Target, a DUF4377 domain-containing protein from Bacteroidota: MKTLITLFTLLSFVFVKDQETLSIKATFFGHEEGFYYFTDFNDNSFFFEGVEAAAKEKFDLTKKSFIGKKFNITYKIETTKGEYGEEYYASIIVDLVMLE

Starting antibody Fv: VH: EVQLVESGGGLVQPGGSLRLSCEASEINISKYIMNWVRQAPGKGLEWVSIIKGKSRTSYADSVKGRFTISRDNSKNTMYLQMNSLRAEDTAVYYCARLGKSPAFDFWGQGTLVTVSS VL: QSVLTQPPSVSAAPGQKVTISCSGSSSDFRYGVFSWYQQLPGTAPKLLIYDNNKRPSGIPDRFSGSKSGTSATLGITGLQTGDEADYYCGTGLVGVMTYVFGGGTKLTVL

Co-folded model of the target and the binder:
């Protein structure tokens, strides 16, 4: 299985604090190969590469029963390593609140 | 040599439909992220649509609900179904591969779609 | 909305240096990985720079790229008449299945 991985070289100490989080409201579209797919209310497709333990305990998005459910998604962008050791930016879910 | 060859362009009236094809040779498109990019006459490049894997797709706002990207891996071919065409959809349509660093490293020669009364 | 802005045109004489800017409209581009494309008249675009500052095989080192914050810059030294083309920057957005091109810059070599 080949994963397209964005190569992003961090040339310096990019200080990204964990408290720098972003938020979107979106409908869960499914989980495939470690990616969590959502579509926001403007029909933009988002994907996340990870879910932190606290959010995973609230909602296990590997379950198909959540497909079609709407969430307020809190996430962070962090530097991570790909399959071949390359560095890139990834979006990681830190919290989920199901909407209605 | 790797080739991406678009076909299916032509003249169509507003509200009409066309289906574009992108046939690949010397690469197996099932292993790559494939895209449509368009360029209106005398204008810049505009990203249109992306397909990742078998069914993960996304579209530019200007075409959402009207265009559908798909691929048939047994024919090594990607498609763009264009419905409810408008004058502003007039453009050269390129198929392009999104390479390892997310950059378009292979392009077809393009196929012209003209939407005119 | 997420827009990449380039100057519409730039010009310089043969042998000179030119730079082409690509400015992101929002913080969404902070994590962008920029590419540059050259489009010679009547041809399809060609990848010129990827991963902000890397050249594909066959691209001479007089082409260079850099990124600062939400902006990217293409540098061309030793200008040749064959460099006369349209140049586009582009990037994806992290976690979004999309791609954004700049508006393009026409380079004229006088």

The site combined a largely hydrophobic helical stretch near the target's N terminus (Leu4, Ile5, Leu7, Phe8) with strands rich in aromatic residues (Phe35, Tyr37, Phe46, Phe47, Tyr88, Tyr89). All structures and binding outcomes here were computed, not measured.

Antibody residues are marked heavy or light and numbered sequentially along each chain, not by an antibody scheme. Each variant was made from the parent, the best design up to that point. The first parent, the starting Fv, could not be placed reliably on the target.

## Variant 1: light Met97Ile

With light Met97Ile, in CDR-L3, the variant was predicted to bind less strongly than the parent. A flexible side chain became a stiffer, beta-branched one, but neither design had a dependable pose, so no contact could explain the loss. Methionine was kept.

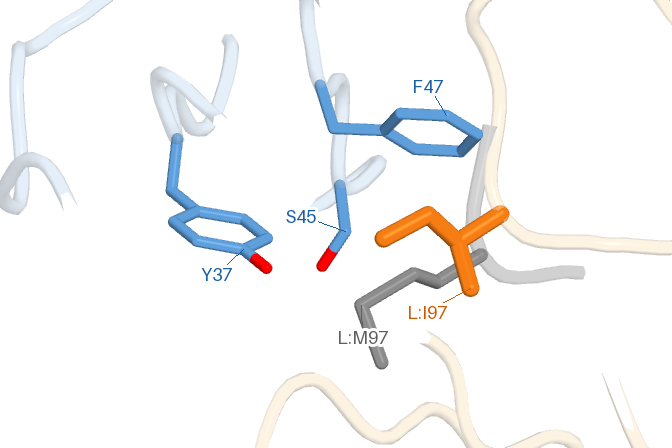
Light Met97Ile near target Tyr37, Ser45 and Phe47, with the old side chain in gray, the new one in orange and target residues in blue. Only one of the repeated predictions is pictured each time, with dashes for its possible hydrogen bonds; the text follows the consensus of the predictions, so the two can differ.

## Variant 2: light Gly95Tyr

Light Gly95Tyr, also in CDR-L3, appeared to impair predicted binding. Tyrosine added a large ring and restricted the backbone. Either could have mattered, but the placement on the target remained uncertain, and glycine stayed.

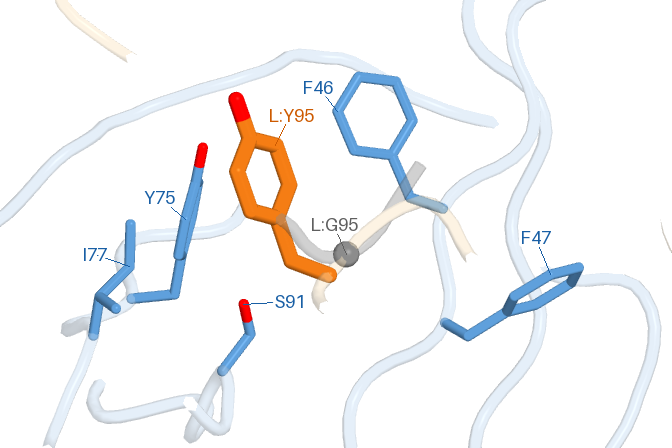
Light Gly95Tyr with target Phe46, Phe47, Tyr75, Ile77 and Ser91.

## Variant 3: heavy Lys52Thr

With heavy Lys52Thr, in CDR-H2, the modelled grip on the target was about as tight as before. Shortening the side chain and removing its charge left the Fv still without a defined interface. The substitution was not carried forward.

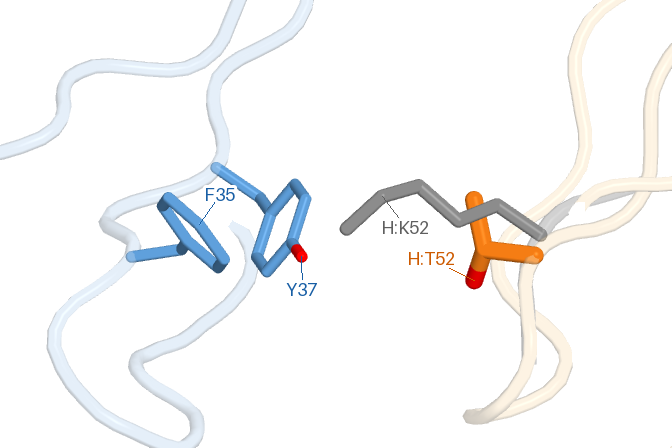
Heavy Lys52Thr with target Phe35 and Tyr37.

## Variant 4: light Gly95Leu

The light Gly95Leu variant was expected to bind less strongly than the parent. An aliphatic side chain thus fared as the aromatic one had at this CDR-L3 position, again with no trustworthy contacts to show why. Glycine was retained.

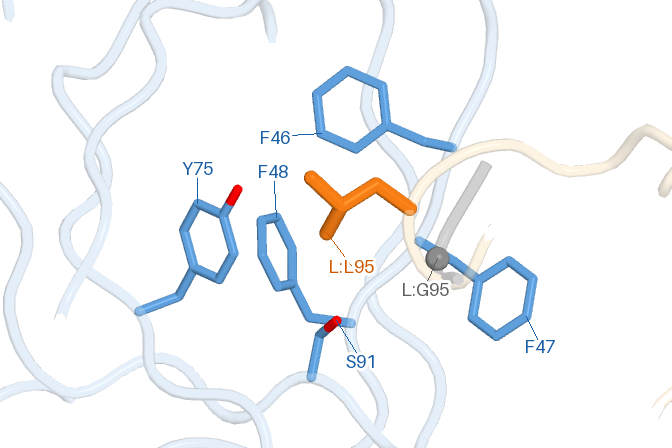
Light Gly95Leu with target Phe46, Phe47, Phe48, Tyr75 and Ser91.

## Variant 5: heavy Leu98Phe

Heavy Leu98Phe, in CDR-H3, appeared to weaken computed binding. The position stayed hydrophobic but gained a larger, flat side chain. The complex was still too uncertain to reveal a cause, and the starting Fv remained the parent.

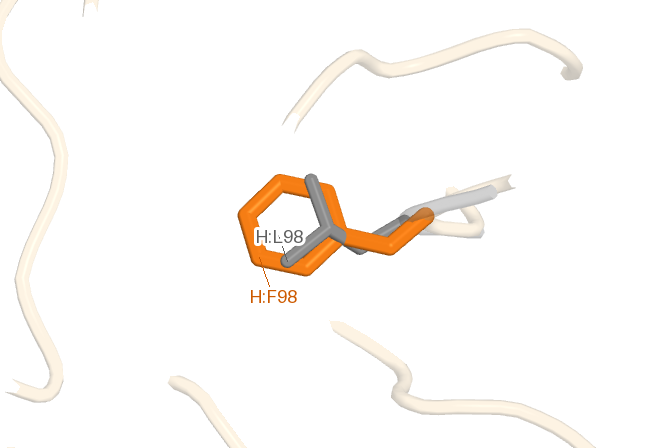
Heavy Leu98Phe, with the old binder laid onto the new pose and no target residue close enough to draw.

## Variant 6: light Tyr31Leu

With light Tyr31Leu, in CDR-L1, the predicted grip was far tighter than before. The Fv now took up a well-defined pose, with light Leu31 resting against target Leu22. A compact, nonpolar side chain plausibly suited this hydrophobic spot better than tyrosine's longer ring and polar hydroxyl. This variant became the parent.

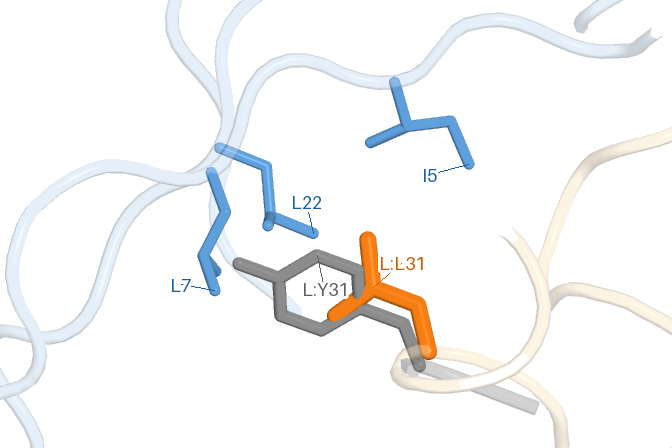
Light Tyr31Leu with target Ile5, Leu7 and Leu22, the old binder laid onto the new pose.

## Variant 7: heavy Lys100Phe

The heavy Lys100Phe variant, altered in CDR-H3, was predicted to bind less strongly than the parent. Lysine had lain against target Tyr88, and phenylalanine did too, so the contacts did not explain the decline. Lysine's charge or flexibility may have mattered, and it was kept.

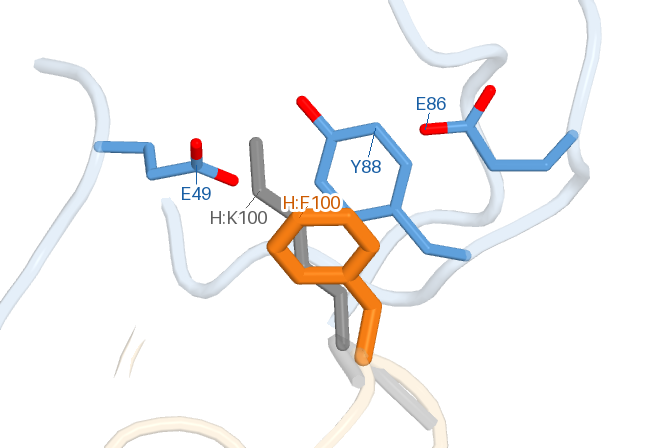
Heavy Lys100Phe with target Glu49, Glu86 and Tyr88.

## Variant 8: heavy Lys100Leu

Heavy Lys100Leu appeared to impair modelled binding severely. Whereas the parent held lysine against target Tyr88, this variant could no longer be placed with confidence and was dropped. Both hydrophobic replacements had lost ground, suggesting that nonpolar contact alone could not stand in for a long, positively charged side chain on this acidic target.

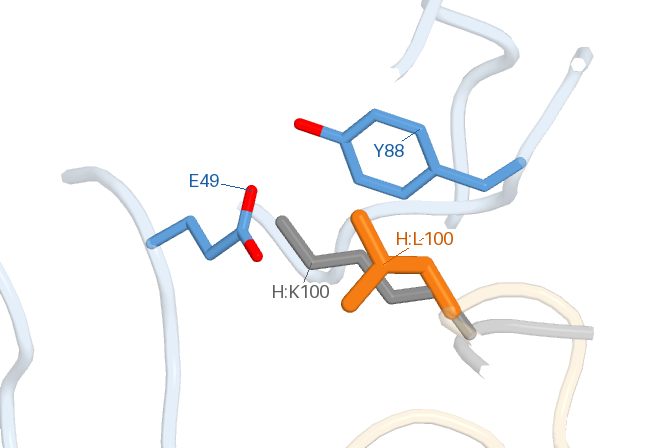
Heavy Lys100Leu with target Glu49 and Tyr88.

## Variant 9: light Leu31Ala

The light Leu31Ala variant's predicted grip was far looser than before. Leucine had reached target Leu22, but with alanine the whole pose became uncertain. Taken with the tyrosine result, this suggested that removing the ring was not enough: the position seemed to need a medium-sized hydrophobic group. Leucine stayed.

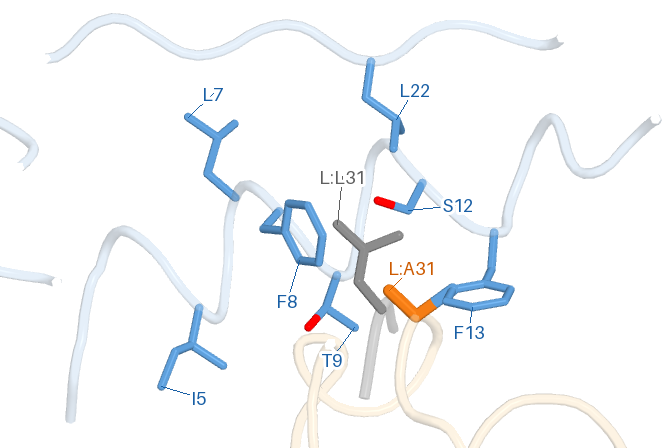
Light Leu31Ala with target residues including Ile5, Phe8, Phe13 and Leu22.

## Variant 10: light Gly95Ser

With light Gly95Ser, the variant was computed to bind less strongly than the parent. Glycine had made a backbone-to-backbone hydrogen bond with target Phe47. Serine preserved it, added packing and further hydrogen bonding to that residue, and also bonded to target Ser91. However, neighboring light Val94 lost its backbone hydrogen bond to target Ser91.

Serine may have competed for that partner or nudged the loop out of shape. Tyrosine and leucine had also done worse in the earlier background, consistent with a loop that preferred glycine. The parent was unchanged.

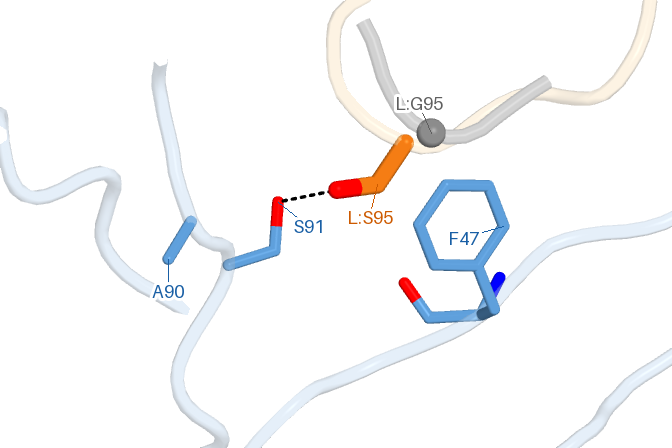
Light Gly95Ser with target Phe47, Ala90 and Ser91.

## Variant 11: heavy Lys52Arg

Heavy Lys52Arg appeared to reduce predicted binding sharply. The parent's lysine lay against target Phe35 and Phe47, while the arginine variant had no reliable placement. Since the charge was conserved, the broader guanidinium group may have fitted poorly among these rings. Lysine was kept; the earlier tolerance of threonine had been seen before there was a defined interface to disturb.

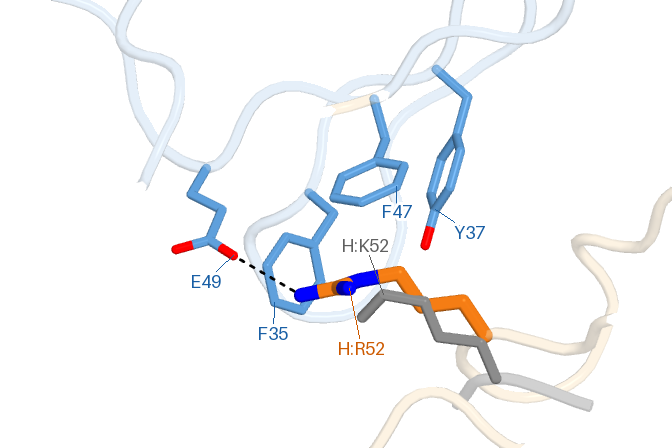
Heavy Lys52Arg with target Phe35, Tyr37, Phe47 and Glu49.

## Variant 12: light Met97Ile

Light Met97Ile, now on the parent carrying light Leu31, left the expected grip far looser than before. Methionine had formed a backbone-to-backbone hydrogen bond with target Ser45 and nestled against target Ser45 and Phe47. With isoleucine, the pose was no longer dependable. Losses in both backgrounds suggested that branching next to the backbone suited this loop poorly, and methionine stayed.

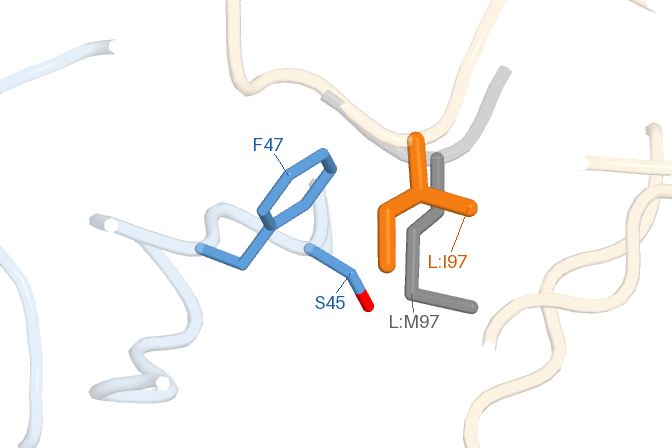
Light Met97Ile with target Ser45 and Phe47.

## Variant 13: heavy Ser101His

With heavy Ser101His, in CDR-H3, the variant was predicted to bind far more strongly than the parent. Serine had made no consistent target contact, whereas histidine hydrogen-bonded to the backbone of target Glu87. Elsewhere, heavy Lys52 gained a hydrogen bond to target Tyr37.

The longer polar side chain probably bridged a gap that serine could not, and may have helped seat CDR-H2 as well. This variant became the parent, retaining light Tyr31Leu.

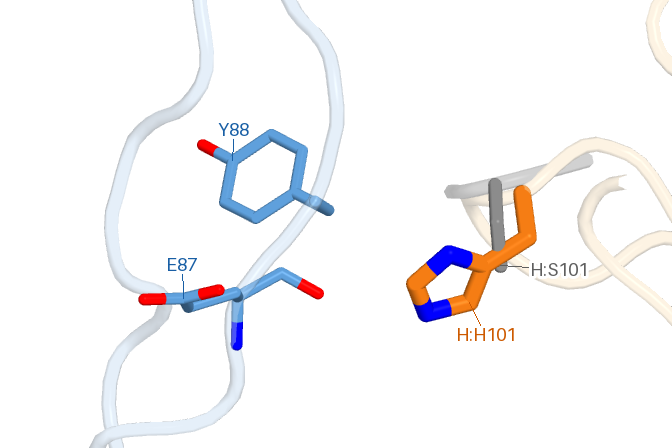
Heavy Ser101His with target Glu87 and Tyr88.

## Variant 14: heavy Ser58Gly

Heavy Ser58Gly, in CDR-H2, appeared to impair computed binding greatly. Serine had only grazed target Ser45, and glycine made no lasting contact, but the hydrogen bond from heavy Lys52 to target Tyr37 also disappeared. Serine may therefore have supported the loop's shape, which the more flexible glycine relaxed. The substitution was discarded.

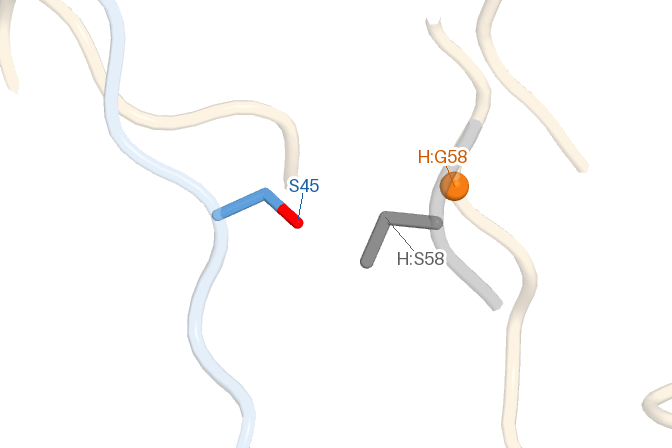
Heavy Ser58Gly with target Ser45.

## Variant 15: light Phe29Met

With light Phe29Met, in CDR-L1, the modelled grip was looser than before. Phenylalanine had brushed target Leu4 and Phe8, and methionine held on to neither. Such marginal contacts offered only a partial explanation; the rigid ring may also have braced the loop carrying light Leu31. Phenylalanine was retained.

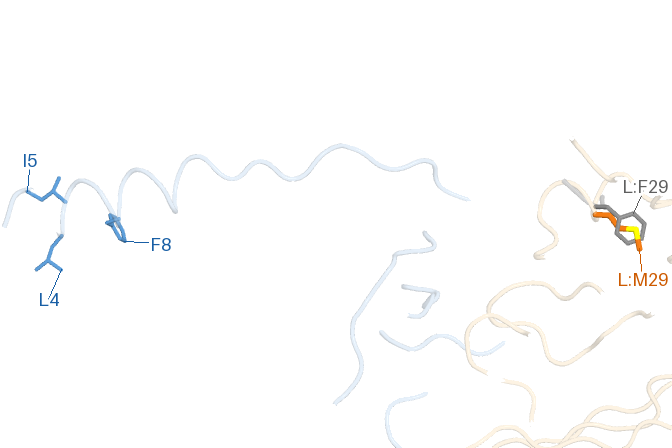
Light Phe29Met with target Leu4, Ile5 and Phe8.

## Variant 16: heavy Lys52Arg

Heavy Lys52Arg, now alongside heavy His101, gave a variant predicted to bind far less strongly than the parent. Arginine still touched target Phe35 and Tyr37, but lost lysine's contact with target Phe47 and its hydrogen bond to target Tyr37, and the pose shifted. This again pointed to a need for lysine's shape that charge alone could not meet. The parent was kept.

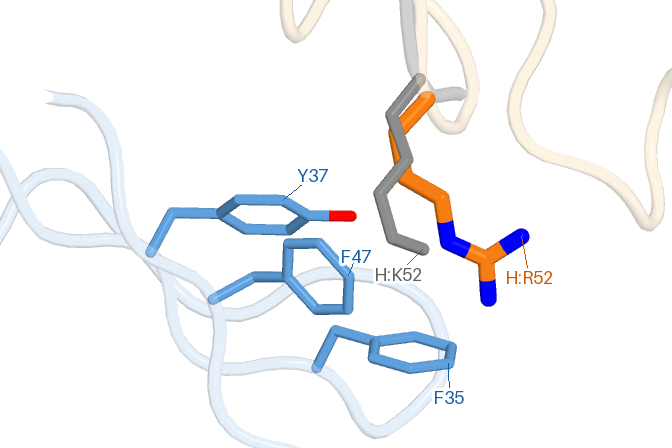
Heavy Lys52Arg with target Phe35, Tyr37 and Phe47.

## The best design and what the predictions favored

The best design was variant 13, combining light Tyr31Leu and heavy Ser101His: VH: EVQLVESGGGLVQPGGSLRLSCEASEINISKYIMNWVRQAPGKGLEWVSIIKGKSRTSYADSVKGRFTISRDNSKNTMYLQMNSLRAEDTAVYYCARLGKHPAFDFWGQGTLVTVSS VL: QSVLTQPPSVSAAPGQKVTISCSGSSSDFRLGVFSWYQQLPGTAPKLLIYDNNKRPSGIPDRFSGSKSGTSATLGITGLQTGDEADYYCGTGLVGVMTYVFGGGTKLTVL

It had a confidently modelled interface and was predicted to bind far better than the starting Fv.

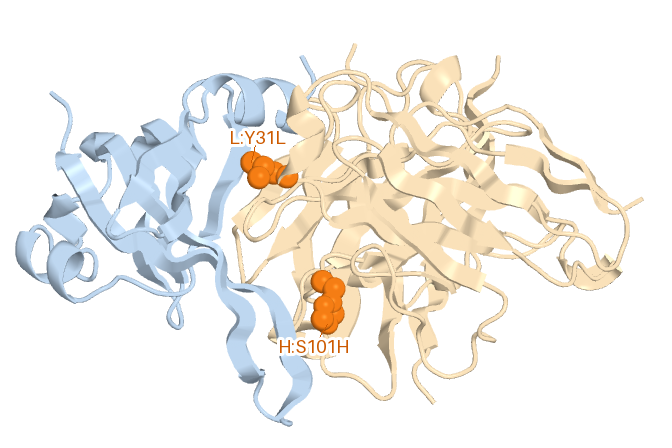
The whole final complex, with the target in pale blue, the binder in pale orange, and the light Tyr31Leu and heavy Ser101His side chains as orange spheres.

Around the target's helix, the predictions favored hydrophobic side chains of fitting size. Light Leu31 met target Phe8 and Leu22 and outperformed both tyrosine and alanine, while nearby light Phe29 was preferred to methionine. Light Leu93, which was never varied, covered target Leu4, Leu7 and Phe8.

Along the strands, they favored a CDR-L3 able to pair backbone with backbone, through light Gly95 at target Phe47 and the unbranched light Met97 at target Ser45. In the heavy chain, they favored slender Lys52 among target Phe35, Tyr37 and Phe47, Lys100 against target Tyr88, and a polar side chain long enough to reach the backbone of target Glu87, as His101 did. Heavy Arg56 and Lys64 formed salt bridges with target Glu32 and Asp43, respectively, though their importance went untested.

The predictions argued against adding a side chain at light 95, beta-branching at light 97, arginine at heavy 52, hydrophobic replacements at heavy 100 and glycine at heavy 58. On this target, they favored fit and an intact network of hydrogen bonds over extra bulk or extra contacts alone.